Substitutions in a minibinder against a MIP18 family-like protein

The target is a MIP18 family-like domain-containing protein from the TACK group.

Target sequence: MIERIWEKLREVKDPEVGRSIVELGLVDEVRYENGVVYVTFHPTTPFCPSTLSVQMGVDIYVRVSELEGVRNAIVRIKDHAYEKLVNELIDLNIRKISGP

Starting binder: MPSRRSRRMRRKYDRQRRTLRRRLAGFNRTWRRLMRALAAAENDPEGRARIIGAMLENQLGELKALAELIRAL

Predicted structure:
Amino acid sequence: MIERIWEKLREVKDPEVGRSIVELGLVDEVRYENGVVYVTFHPTTPFCPSTLSVQMGVDIYVRVSELEGVRNAIVRIKDHAYEKLVNELIDLNIRKISGP
Amino acid sequence: MPSRRSRRMRRKYDRQRRTLRRRLAGFNRTWRRLMRALAAAENDPEGRARIIGAMLENQLGELKALAELIRAL
Repeated sequence: MIERIWEKLREVKDPEVGRSIVELGLVDEVRYENGVVYVTFHPTTPFCPSTLSVQMGVDIYVRVSELEGVRNAIVRIKDHAYEKLVNELIDLNIRKISGP
Repeated sequence: MPSRRSRRMRRKYDRQRRTLRRRLAGFNRTWRRLMRALAAAENDPEGRARIIGAMLENQLGELKALAELIRAL
């Protein structure tokens, strides 16, 4: 399962650089417990535009949620200048795409 | 094979991503301009401080606009 999650994460690109977030070294932690994936990542700079940072977080969620055996995912950004607010917006965005 | 739920979520995500990037493109252009200015101001500490302040102001504006757009989805 963990290797499959990393393969999905390689599909996620930093929209500014255009390269995999795995290749860029942006993924800090990946865990899988009881059908739930946990991913922590960081932006290339603390000043990364909030739109791009939220997009990366939601893209991670969408990609790992495509895997069979994943019933949910928790995605967190670290080291962003507005870390708490960006995480709130990631969660809100996920709710908007996950609902009916 | 992706589930029906997963396919629906992917379509919503693709549509939403396109819209958000388009609506907020001005903030991204400003950010790129400021990053270039910061790189060019290596020997100007006061200029660098001013540029960083402008970057934070641009990010705050972007955060407000992004929150409004996501709520409206």

All structures and binding effects described here are computed, not measured.

Candidate 1. N28F replaces an asparagine in the binder's first helix that only grazes target P49 and L52. The variant is predicted to associate more readily than the starting binder and becomes the template, the design on which further substitutions are made. The ring rests against target P49, T51 and L52, probably covering a largely nonpolar patch that asparagine leaves exposed.

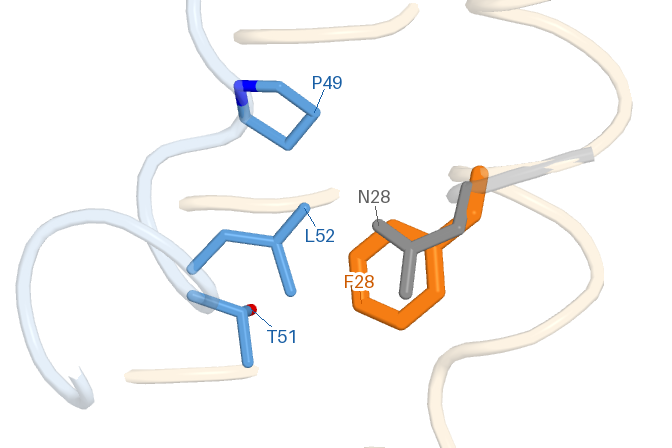
N28F beside target P49, T51 and L52, with the old side chain gray, the new one orange and target residues blue. Dashes in these pictures mark polar contacts in a single prediction; the text counts only contacts that most of the models share.

Candidate 2. W31S removes a first-helix tryptophan that lies against target E16 and P49 and hydrogen-bonds to the backbone of target F47. Were the binder to take it on, the predicted result would be a large loss of binding, so the template stands. Serine only brushes target F47 and P49, suggesting that this loop needs a broad side chain against it.

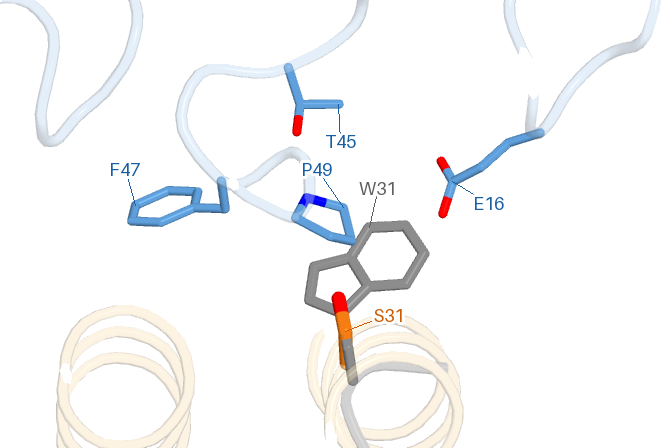
W31S with target E16, T45, F47 and P49.

Candidate 3. L66V shortens a second-helix leucine that contacts target S50, T51, V54 and L89. With this substitution, the complex is predicted to form far less readily, and leucine stays. Valine reaches only target T51 and L89, and several contacts elsewhere disappear. Its shorter, beta-branched shape probably fits poorly between these target helices.

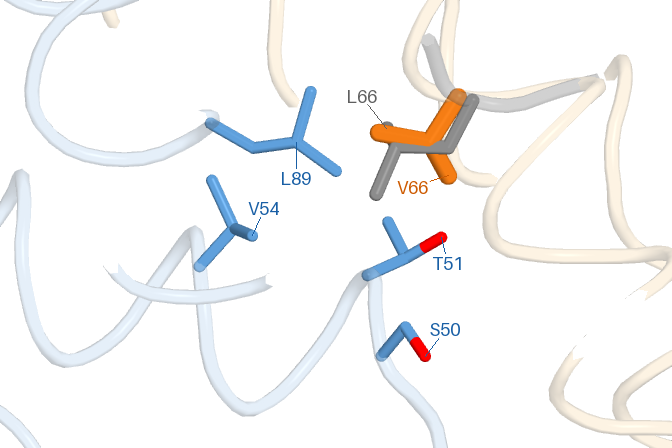
L66V with target S50, T51, V54 and L89.

Candidate 4. R10D reverses the charge of a first-helix arginine that touches target V62 and R63 and forms a salt bridge with target E66. The variant is predicted to associate far less readily and is dropped. It cannot be placed reliably on the target, so its contacts are unknown. Aspartate would give up the salt bridge and might repel E66, which could outweigh relieving the like charge near R63.

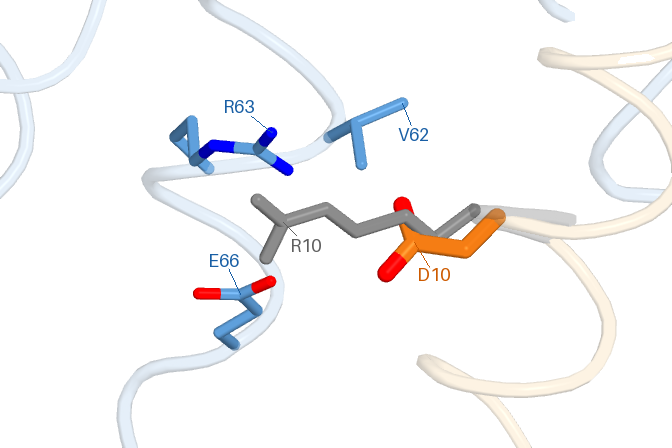
R10D with target V62, R63 and E66.

Candidate 5. I70V trims a second-helix isoleucine lying against target L89, L92 and N93. The expected result is a loss of binding, so isoleucine is kept. Valine still meets target L92 and N93 but misses L89, and the smaller nonpolar surface may account for the loss.

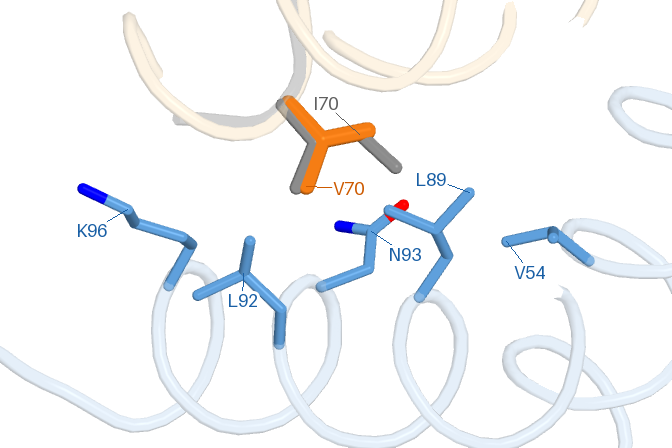
I70V with target V54, L89, L92, N93 and K96.

Candidate 6. L73F changes the binder's C-terminal leucine, which leans on target K96. If the binder undergoes this substitution, its complex is predicted to form more readily, and this candidate becomes the template. Phenylalanine touches the same lysine while a few first-helix contacts lapse, so the contacts do not explain the gain.

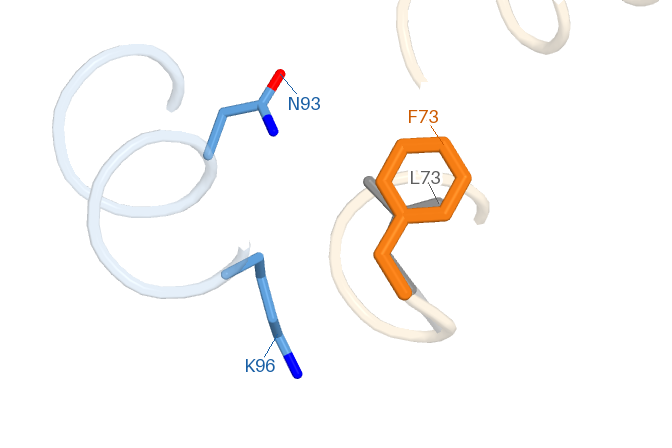
L73F with target N93 and K96.

Candidate 7. M9A cuts back a first-helix methionine nestled among target Y61, V62 and I97. The variant is predicted to associate far less readily than the template and is set aside. No dependable bound structure emerges, but alanine's single methyl group is presumably too small to cover this hydrophobic patch.

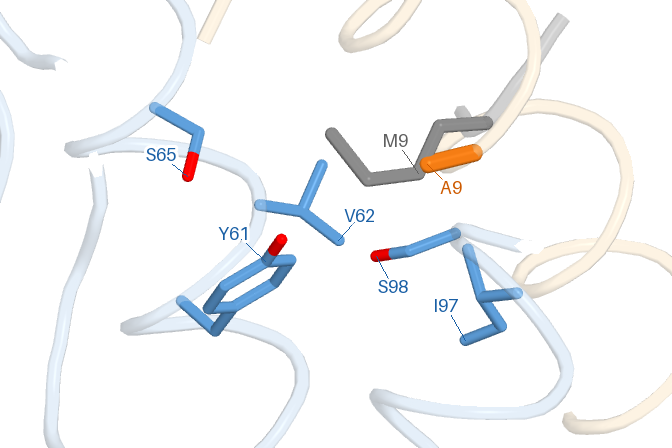
M9A with target Y61, V62, S65, I97 and S98.

Candidate 8. R71E reverses a charge near the end of the second helix, where the binder's backbone hydrogen-bonds to target K96. Were the binder to adopt it, predicted binding would be about the same, and the template keeps arginine. The bond persists with glutamate, likely because a backbone contact depends little on the side chain.

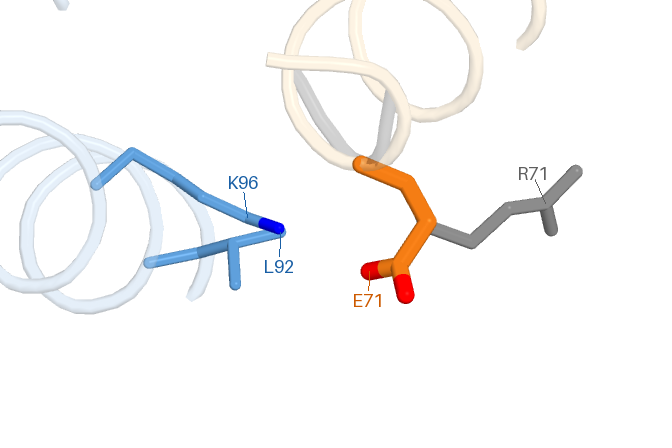
R71E with target L92 and K96.

Candidate 9. R5H, R10Y and W31I alter the first helix together. Binder R5 skims target S98, binder R10 pairs with target E66, and binder W31 meets target E16, F47 and P49. With all three, the complex is predicted to form far less readily, and none is kept. The bound arrangement is uncertain. Losing both the salt bridge and the tryptophan ring is a plausible cause, though no single substitution can be blamed.

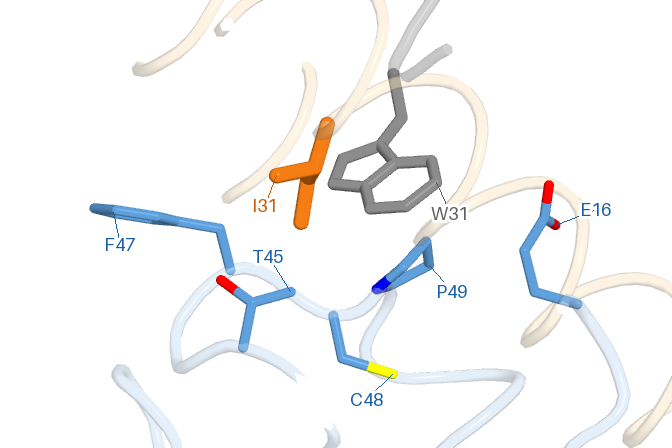
W31I, with the variant laid onto the template's pose, beside target E16, T45, F47, C48 and P49.

Candidate 10. Q59N shortens a second-helix glutamine that hydrogen-bonds to the target backbone at F47 and C48 and touches target F47 and Y82. The variant is predicted to associate about as readily as the template, which stays unchanged. Asparagine keeps both bonds and adds others to target S50 but no longer packs against F47, changes that may offset each other.

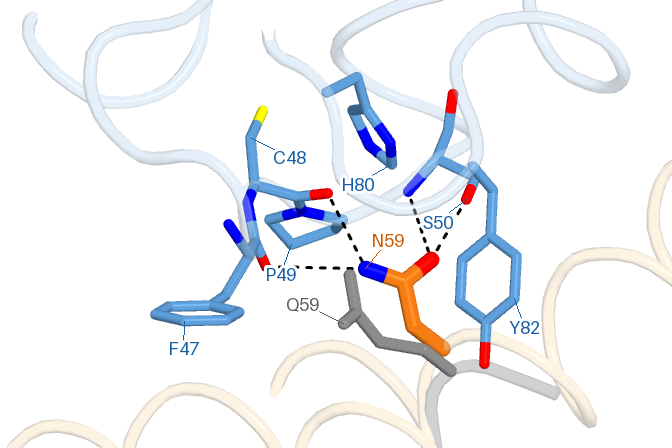
Q59N with target F47, C48, S50 and Y82.

Candidate 11. F28W, R32Y and L60H span both helices. Binder F28 covers target P49, T51 and L52, binder R32 forms a salt bridge with target E16, and binder L60 rests on target Y82. Taking on all three brings a predicted loss of binding, so they are discarded. Tryptophan keeps the same partners, tyrosine trades the salt bridge for a hydrogen bond and packing, and histidine scarcely reaches Y82. Binder M55 also loses target F47. The lost contacts may matter, but the substitutions' effects cannot be separated.

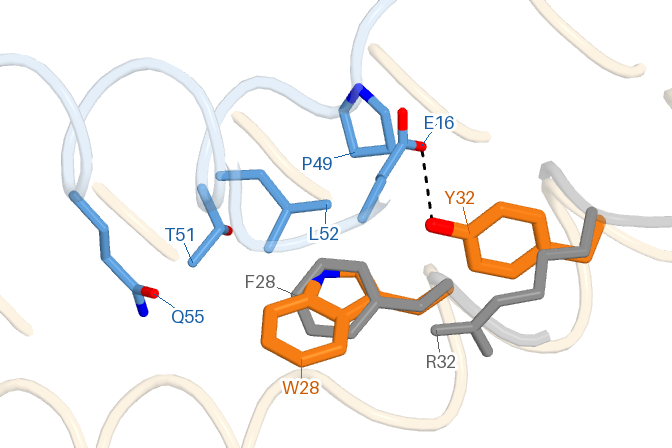
F28W and R32Y with target E16, P49, T51, L52 and Q55.

Candidate 12. E62Q neutralizes a second-helix glutamate that sits against target P49 and S50 and hydrogen-bonds to the target's S50 and T51 backbone and T51 side chain. The complex is then expected to form less readily, so glutamate remains. Glutamine keeps those bonds but loses the packing against S50, and contacts shift elsewhere. A negative charge may be the better partner here, at the start of a target helix, where backbone NH groups are typically exposed.

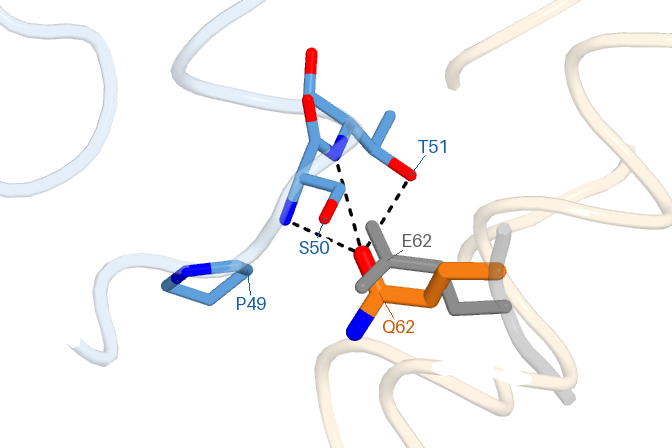
E62Q with target P49, S50 and T51.

Candidate 13. L20M replaces a first-helix leucine in faint contact with target T51, Q55 and N93. The variant is predicted to associate about as readily as the template and is not carried forward. Methionine settles against target T51, apparently adding too little to matter.

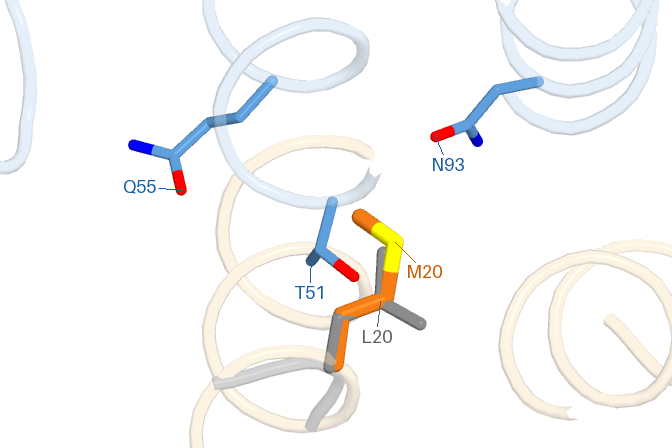
L20M with target T51, Q55 and N93.

Candidate 14. R21Q, W31Y and R71E come together. Binder R21 hydrogen-bonds to target Q55, binder W31 engages target E16, F47 and P49, and the backbone of binder R71 bonds to target K96. Were the binder to take on all three, essentially no change in binding would be expected, and the template stands. The bonds to Q55 and K96 survive, while tyrosine lies along target F47, C48 and P49 without tryptophan's hydrogen bond. Aromatic coverage may therefore matter more than that bond, although W31Y is not tested alone.

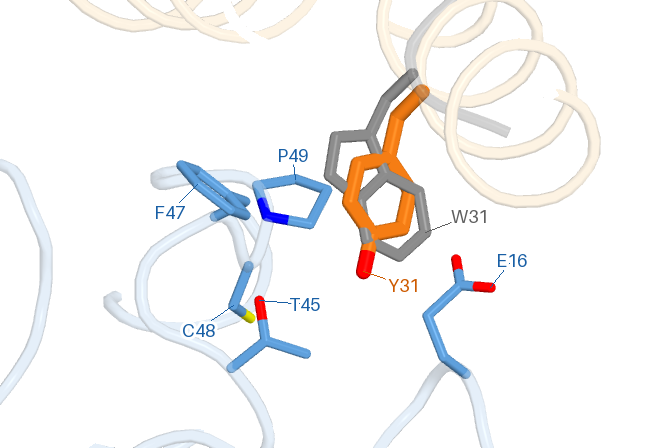
W31Y with target E16, T45, F47, C48 and P49.

Candidate 15. L66M replaces the second-helix leucine that, in the current template, touches target S50, T51 and L89. If the binder undergoes it, the complex is predicted to form less readily, so leucine is retained. Methionine keeps these partners and adds target V54, so the contacts do not explain the loss. Its flexible chain may cost more to hold in place.

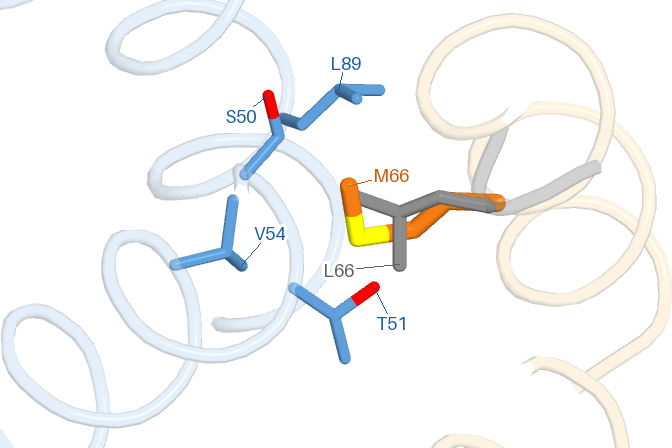
L66M with target S50, T51, V54 and L89.

Candidate 16. Y13F, Q59N and L63I involve both helices. Binder Y13 lies on target V58, D59, V62 and I97, binder Q59 bonds to the target backbone at F47 and C48, and binder L63 touches target Y82 and L85. The variant is predicted to associate more readily and becomes the template. Phenylalanine exchanges target I97 for Q55, asparagine adds hydrogen bonds to target S50, and isoleucine adds packing against that serine. Since Q59N alone makes little difference, the gain probably involves one or both of the other substitutions, or the combination.

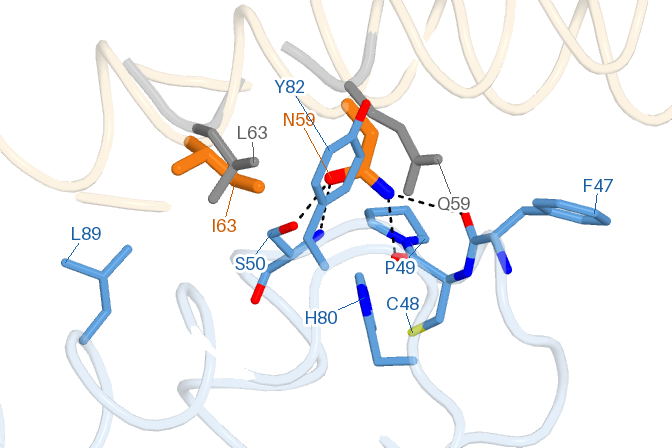
Q59N and L63I with target F47, C48, S50, Y82 and L89.

The best design overall is candidate 16, which carries Y13F, N28F, Q59N, L63I and L73F and is predicted to bind far better than the starting binder.

Final binder: MPSRRSRRMRRKFDRQRRTLRRRLAGFFRTWRRLMRALAAAENDPEGRARIIGAMLENNLGEIKALAELIRAF

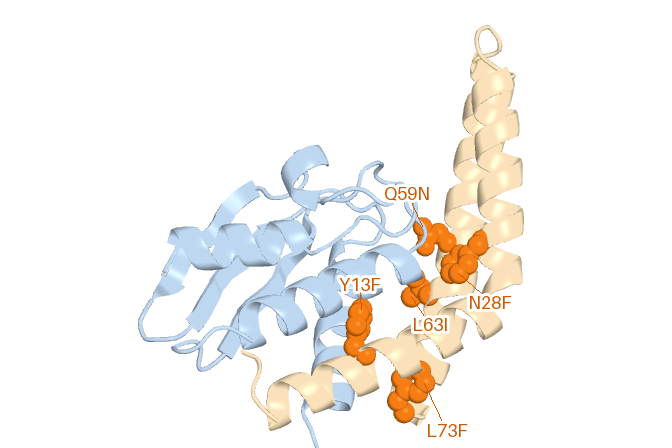
The whole final complex, with the target pale blue, the binder pale orange and side chains that differ from the start as orange spheres.

The predictions favor a binder that covers the target's F47 to L52 stretch with aromatic rings: phenylalanine at binder position 28 and tryptophan, or possibly tyrosine, at 31. Hydrogen bonds to the same stretch come from binder position 62, where glutamate is preferred to glutamine, and 59, where either amide serves.

Along the target's helices, the predictions favor methionine at binder position 9, arginine at 10 facing target E66, leucine at 66 and isoleucine at 70, with phenylalanine at 73 beside target K96. Binder F13 and I63 are supported only as part of a combination. The changes to avoid are shrinking binder residues 9, 31, 66 or 70, putting methionine at 66, reversing the charge at 10 and neutralizing it at 62. Binder positions 20 and 71 appear more tolerant.